A patch of exposed aromatic rings bordered by lysines poses a double problem: a binder must cover the rings with nonpolar side chains while leaving the charges around them paired or solvated. Here the patch belongs to the mitochondrial inner membrane protease ATP23 from Naegleria, and the binder is a nanobody. All structures and changes in binding described below are computed, not measured.

Target sequence: MSHHIINKQDDATNKDSECWIESYFRACIENNTEKTTSIQCDEKVKEFYRTLISECGQKISLQIVECDNNARAYYQRRFNHEKQEEERSIIVCKNHVLEEKDLNEVLRHELVHAIDDSPKCSMLNFNLRNLHDRSCSEIRAAYWAECGSLLRPNTDPSKVHFQCVKHTAMQSVKLDHPFDLVQESVKRMMWKCYNSKVRLNTGD

Starting nanobody: QVQLQESGGGLVQPGGSLRLSCAASGTISGLDLMGWYRQAPGKERELVASIDEDGDTMYAESVEGRFTISRDNVKNTLYLQMNSLKPEDTAMYYCRDFLSGSWGQGTQVTVSS

Modelled complex:
């Protein structure tokens, strides 16, 4: 039925209203109703979500919360003891995602992680706790997300895009690992993971 | 747009040395993100050495300490100095412009006693 659950952690005064992030999910992801609304959906978000659901067969929960940290969004995998299964979520921090441009960027980023962490995906089955796999996934995410505005149609990626991806991936990986190890890992993994197709096994 | 031409391959005895060259021409942004790859018969092409725009280099573990990548941006030429060659280094060697994805035609290196 549904591949996501939107959990509203709003106070009672917001029970009857839909926040703009929820409207985006409904129009662009759940029902794909862009043609009948004014919301302009990000093409890469739609593509990555379709890849995750259709090619990887992977359920994902999209949740909107207020976050206590500085993150704008994150991907997580947790074991659900009631269902005896792992659940995967993308958490969007509504207090740090203020406009559609931010939402498009963080959704691109976290959807790439979800694809990389999917055991049934025709792509790689990364272990995101492993330093090199984490570096690779951050490189793949930054390519389309934080650095995506540097890409131009029908042209090769620029040196500026390459440096943006390398720097962004290092900043992300260093949150969990010693920086000396991060620098070595990301620099090495750039040569393997930069410009890799999100869909690796069904065609390039 | 980018055209790459390798040279310097040949037959050499174990322990010998060779220097490969890759001349770049056409529409390029310099030799900022370049690599040497090799492909032995029946195997997949593998990265041997790379150099980025800051001059930072990376080497495959099998060649570290024996091979040196370098570039001359005035001549638009990438080099691979290969020392202490082993029979396992026998392969077709290719240079690559990483951002365009362009390959050269390759140059054969054969290490045989």

Residues are numbered sequentially along each chain, without an antibody numbering scheme. At the start, the binder's L33, L47, S50, F98 and L99 cover the target's aromatic trio of F162, W191 and Y194. Around them, the binder's D32, D52 and D56 form salt bridges with the target's K159, K166 and K187, respectively. Each trial makes substitutions in the parent, meaning the best design so far, and is judged against it.

## Trial 1: D32E+F98I

The D32E+F98I variant is predicted to bind the target far less avidly than the parent. In the parent, D32 in CDR1 pairs with target K159, and F98 in CDR3 lies against all three aromatics. Glutamate keeps the charge but lengthens the reach, while isoleucine replaces a flat ring with a chain branched next to the backbone. The variant cannot be placed reliably on the target, so neither substitution can be singled out, and both are dropped.

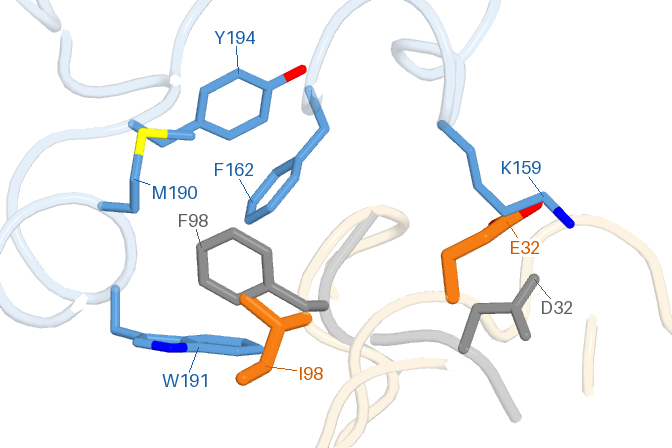
D32E+F98I laid onto the parent's pose, with old side chains gray, new ones orange, and target K159, F162, W191 and Y194 blue. Only one of the repeated predictions is pictured each time, with dashes for its possible hydrogen bonds; the description keeps to bonds found in a majority of the models.

## Trial 2: S29I+F98L

Carrying S29I+F98L, the modelled complex appears more stable than the parent's. L98 touches the same three rings as F98 did, so this position need not be aromatic. Binder L98 and L99 gain backbone hydrogen bonds to target N195, and framework Y37 bonds to the backbone of target W191.

In CDR1, I29 gives up serine's backbone hydrogen bond to target K159 and finds no lasting partner. The links from binder S50 and D56 to the target, a hydrogen bond and a salt bridge, also go. Leucine may seat CDR3 better, though its effect is not isolated. This variant becomes the parent.

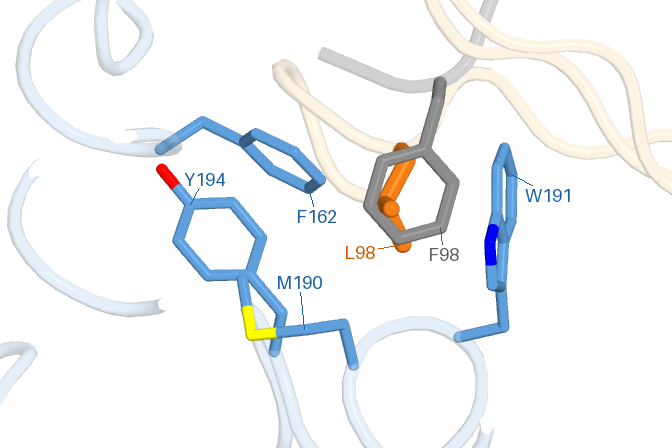
F98L beside target F162, M190, W191 and Y194.

## Trial 3: S50I+G101S

The S50I+G101S variant is predicted to bind far less tightly than the parent. S50 in CDR2 rests against target W191, and G101 in CDR3 only grazes target N195. Isoleucine could crowd the tryptophan, and losing glycine could restrict the loop, but no dependable bound structure emerges to test either idea. The parent stays.

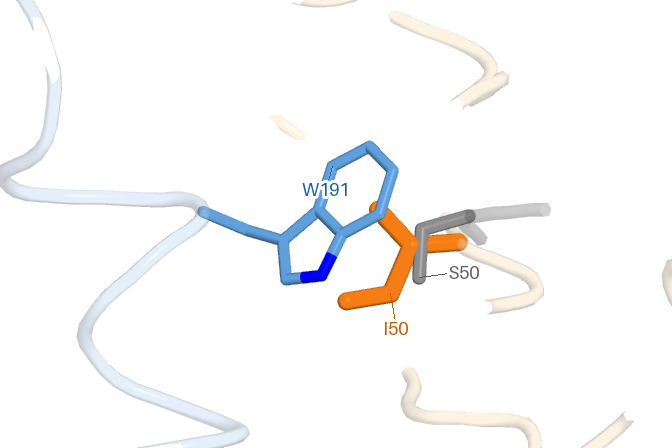
S50I next to target W191.

## Trial 4: M34Y+S50G

The M34Y+S50G variant is expected to bind far more avidly than the parent. Position 34 in CDR1 hardly reaches target W191 before or after, and glycine gives up most of serine's contact with that ring.

The gains lie elsewhere: binder Y37 now packs against W191, framework E44 forms a salt bridge with target K192, and binder E53 meets target F162. Binder D32 and L33 lose their packing against K159 and W191, respectively. Removing the side chain at 50 plausibly lets the tryptophan settle against the framework, although Y34 may contribute too. Both substitutions pass into the new parent.

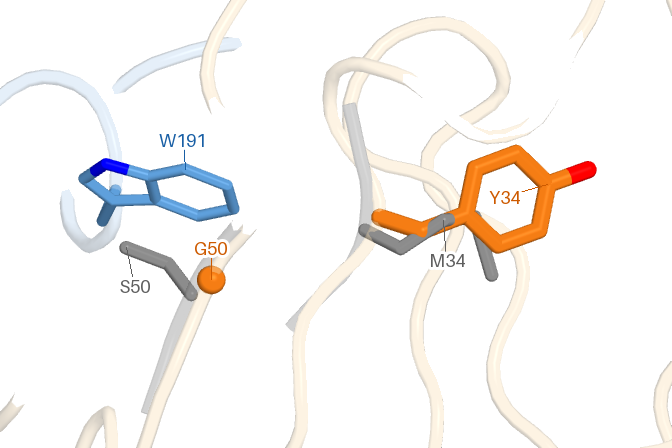
M34Y+S50G around target W191.

## Trial 5: E53D+L98I

With E53D+L98I, the computed complex appears far less stable than the parent's. E53 in CDR2 lies along target F162 and Q163 and pairs with K166, while L98 covers the aromatic trio. Aspartate shortens the acid by one carbon, and isoleucine moves leucine's branch toward the backbone. Conservative as both look, together they leave no well-defined binding mode, and neither is kept.

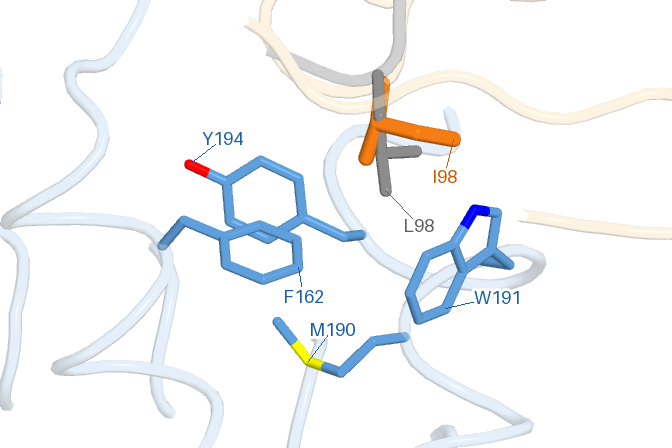
L98I facing target F162, M190, W191 and Y194.

## Trial 6: G50S+L98I

The G50S+L98I variant is predicted to bind much less tightly than the parent. Serine puts a side chain back beside target W191, while isoleucine reshapes the contact with all three rings. Both could disturb how the tryptophan sits, but the variant's placement is too uncertain to show it. The parent is unchanged.

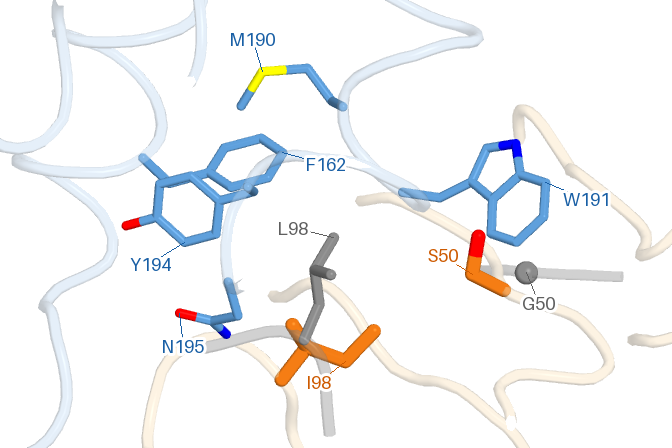
G50S+L98I with target F162, W191, Y194 and N195.

## Trial 7: L33V+G50R

The L33V+G50R variant is expected to bind far less avidly than the parent. L33 in CDR1 leans on target F162, which the shorter valine may struggle to reach. Arginine at 50 brings bulk beside target W191 and positive charge to a surface already rich in lysine. No convincing complex results, and the pair is discarded.

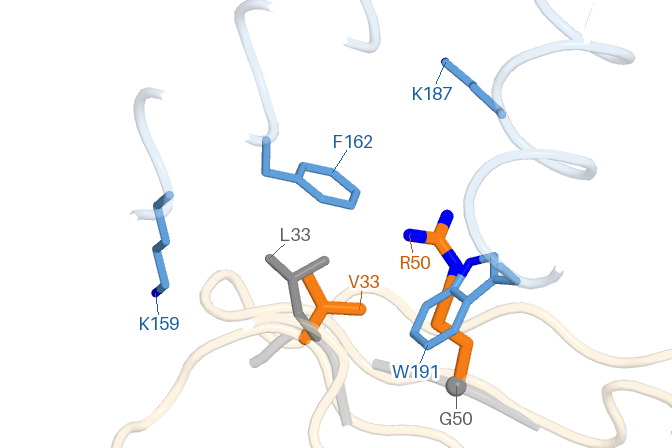
L33V+G50R laid onto the parent's pose, near target K159, F162, K187 and W191.

## Trial 8: G35Y+L98I

Carrying G35Y+L98I, the modelled complex appears much less stable than the parent's. Binder G35 just brushes target W191, so a tyrosine there may claim space that the tryptophan needs. Isoleucine again replaces the leucine on the aromatic trio, and without a trustworthy structure the two effects cannot be separated. The parent stands.

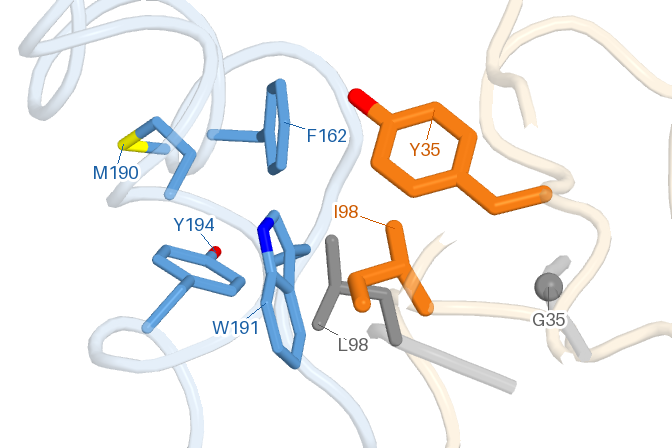
G35Y+L98I beside target F162, M190, W191 and Y194.

## Trial 9: G50W+S100R

The G50W+S100R variant is computed to bind far less tightly than the parent. In the parent, G50 leaves room beside target W191, and S100 in CDR3 makes a backbone hydrogen bond to target N195. Two tryptophans can stack, but only if there is space for both. Crowding is a reasonable guess, though the variant has no reliable bound arrangement. It is set aside.

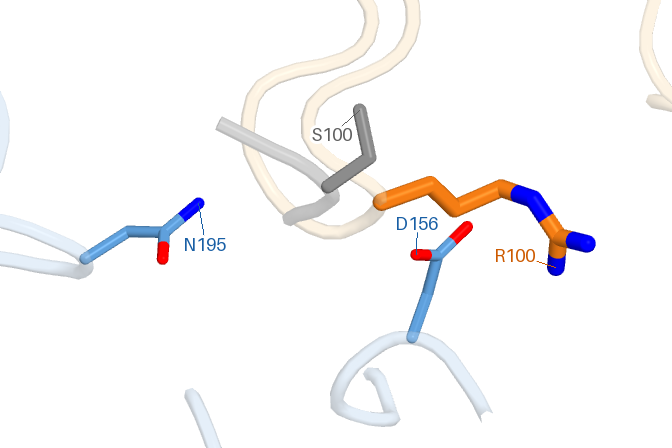
S100R near target D156 and N195.

## Trial 10: M58L+S100T

The M58L+S100T variant is expected to bind about as well as the parent. In CDR2, L58 contacts target R188 where methionine contacted W191. T100 keeps the backbone bond to target N195 and adds packing against D156, while binder R96 gains a hydrogen bond to the backbone of W191. These positions seem to tolerate modest changes, but new contacts need not bring a net gain. The parent is retained.

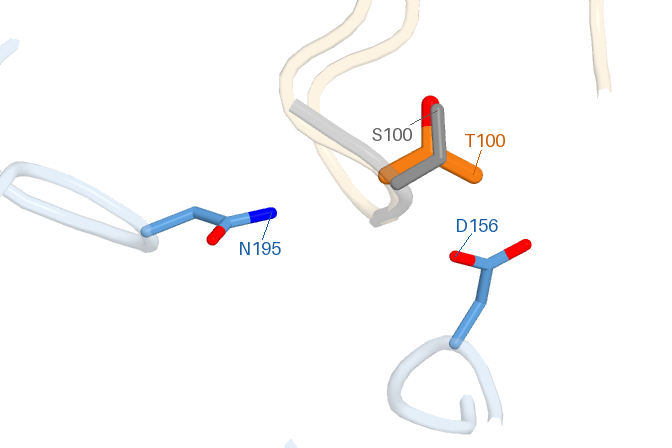
S100T near target D156 and N195.

## Trial 11: G50A+E53D

With G50A+E53D, the predicted complex appears about as stable as the parent's. Alanine's methyl group packs against target W191, and binder L33 regains contact with that ring. D53 preserves the packing against target F162 and the salt bridge with K166, adding a hydrogen bond to Q163 and a backbone one to K159. Binder S100, however, loses its bond to target N195. The changes seem to balance, and neither substitution is carried forward.

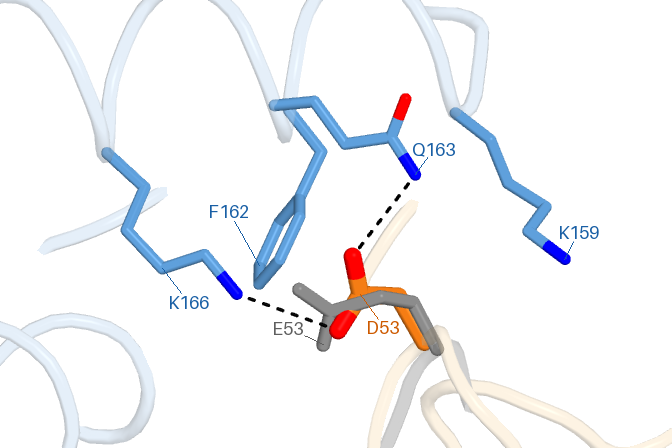
E53D among target K159, F162, Q163 and K166.

## Trial 12: Y34M+L98I

The Y34M+L98I variant is predicted to bind less tightly than the parent. M34, like tyrosine, scarcely meets target W191, and I98 still covers the aromatic trio, with a backbone hydrogen bond to target N195.

The losses are more distant. Binder E44 and E53 lose their salt bridges with target K192 and K166, and E53 leaves F162. Added packing by binder D32 and M58 apparently fails to compensate. A small change of fit at the centre may misalign charges at the rim. The parent stays.

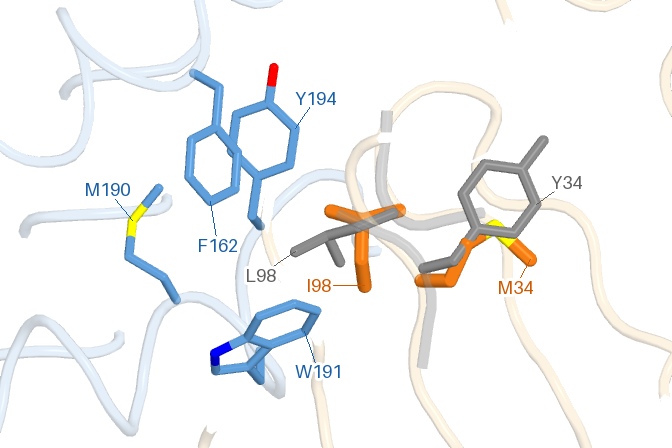
Y34M+L98I with target F162, M190, W191 and Y194.

## Trial 13: Y34R+G50S

The Y34R+G50S variant is expected to bind less avidly than the parent. R34 remains at the fringe of target W191, while binder S50 and L33 now press against that ring and M58 reaches target R188. Binder E53 loses contact with target F162. These contacts do not readily explain the decline, and the variant is dropped.

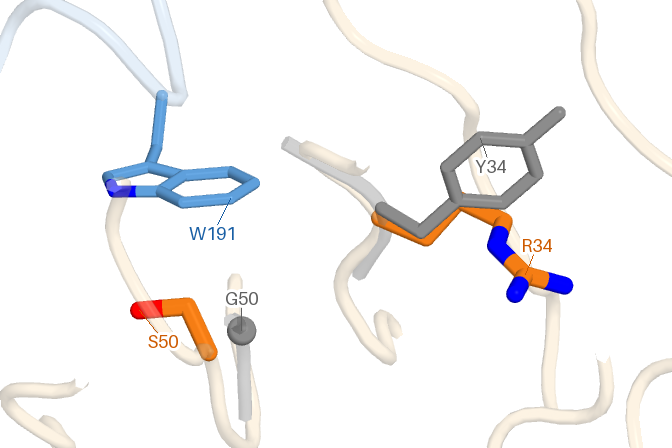
Y34R+G50S around target W191.

## Trial 14: G50S+E53D

Carrying G50S+E53D, the modelled complex appears far less stable than the parent's. S50 packs against target W191 and hydrogen-bonds to it, while D53 holds target Q163 and K166 but leaves F162. The binder shifts: its D54 gains salt bridges with target K166 and K187, but Y37 no longer packs against W191 and E44 parts from K192.

This variant differs from that of trial 11 only by the hydroxyl at position 50. In this background, that one group seems to draw the binder into a poorer seat, even while making a hydrogen bond. The parent is kept.

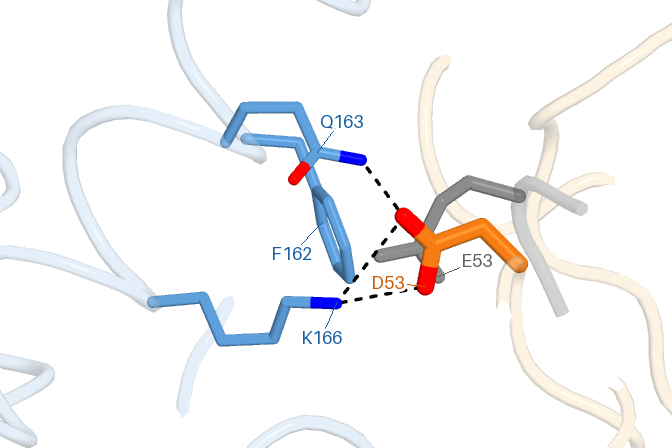
E53D beside target F162, Q163 and K166.

## Trial 15: D52Y+S100K

The D52Y+S100K variant is expected to bind much less tightly than the parent. D52 in CDR2 only skims target W191, whereas tyrosine packs against F162, K187 and W191 and hydrogen-bonds to the last two. K100 trades the backbone bond to target N195 for packing and a salt bridge with D156.

Yet binder Y37 again loses its packing against W191, and E44 its salt bridge with K192. This suggests that the framework contacts are worth more than the local gains. Neither substitution is adopted.

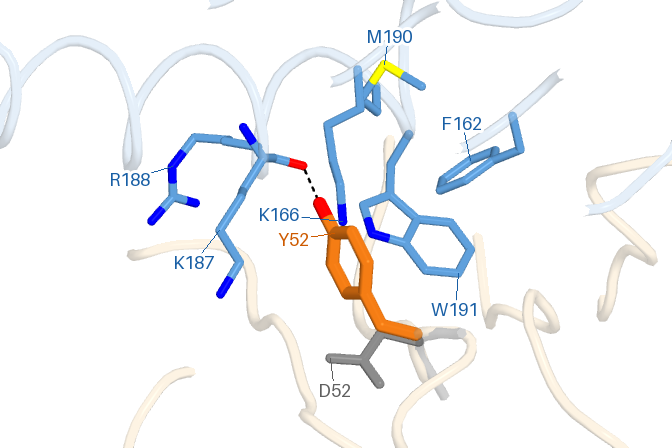
D52Y among target F162, K166, K187 and W191.

## Trial 16: Y34D+G50V

The Y34D+G50V variant is predicted to bind far less avidly than the parent. Both original residues make only glancing contact with target W191. Aspartate may put a charge where it is poorly solvated, and valine may crowd the ring, but no credible complex is available to confirm either. The parent remains.

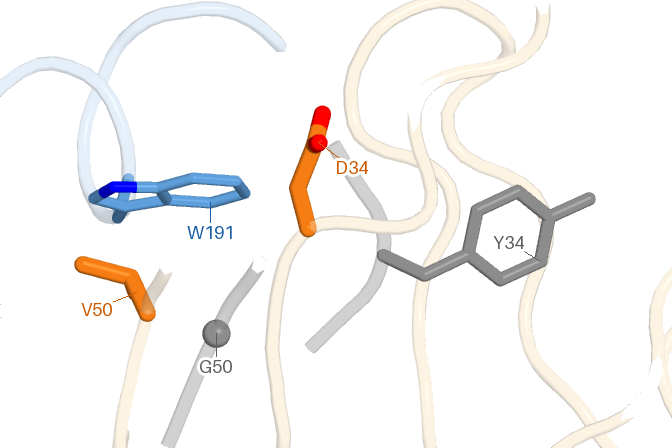
Y34D+G50V around target W191.

## What the predictions favor

The best design overall comes from trial 4. It carries S29I+M34Y+S50G+F98L and is predicted to bind far more tightly than the starting nanobody, with a confidently modelled interface.

Final sequence: QVQLQESGGGLVQPGGSLRLSCAASGTIIGLDLYGWYRQAPGKERELVAGIDEDGDTMYAESVEGRFTISRDNVKNTLYLQMNSLKPEDTAMYYCRDLLSGSWGQGTQVTVSS

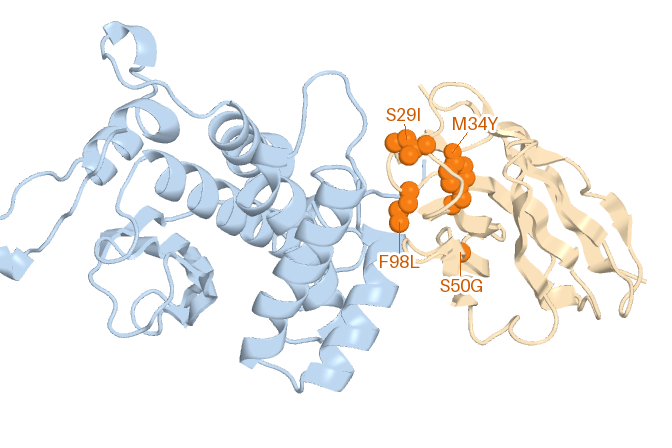
The whole final complex, with the target pale blue, the binder pale orange and the side chains that differ from the start as orange spheres.

The predictions favor a nonpolar cover for the target's F162, W191 and Y194. Binder leucines 33, 98 and 99 supply much of it, while Y37, L47 and M58 surround W191. Leucine is preferred at 98: every variant with isoleucine there fares worse, although each also carries a second substitution.

Beside W191, the predictions favor leaving room. Glycine suits binder position 50, and alanine is tolerated alongside D53, whereas every return to serine and every larger residue accompanies a decline. Tyrosine is worth keeping at 34, though its own contribution, like that of I29, is never isolated.

At the rim, the favored design sets acids at 32, 44 and 53 against the target's K159, K192 and K166, and anchors CDR3 to N195 through backbone hydrogen bonds. Positions 58 and 100 accept conservative changes. The things to avoid are bulk at 50, isoleucine at 98, and new contacts that come at the cost of Y37's packing against W191 and E44's salt bridge with K192.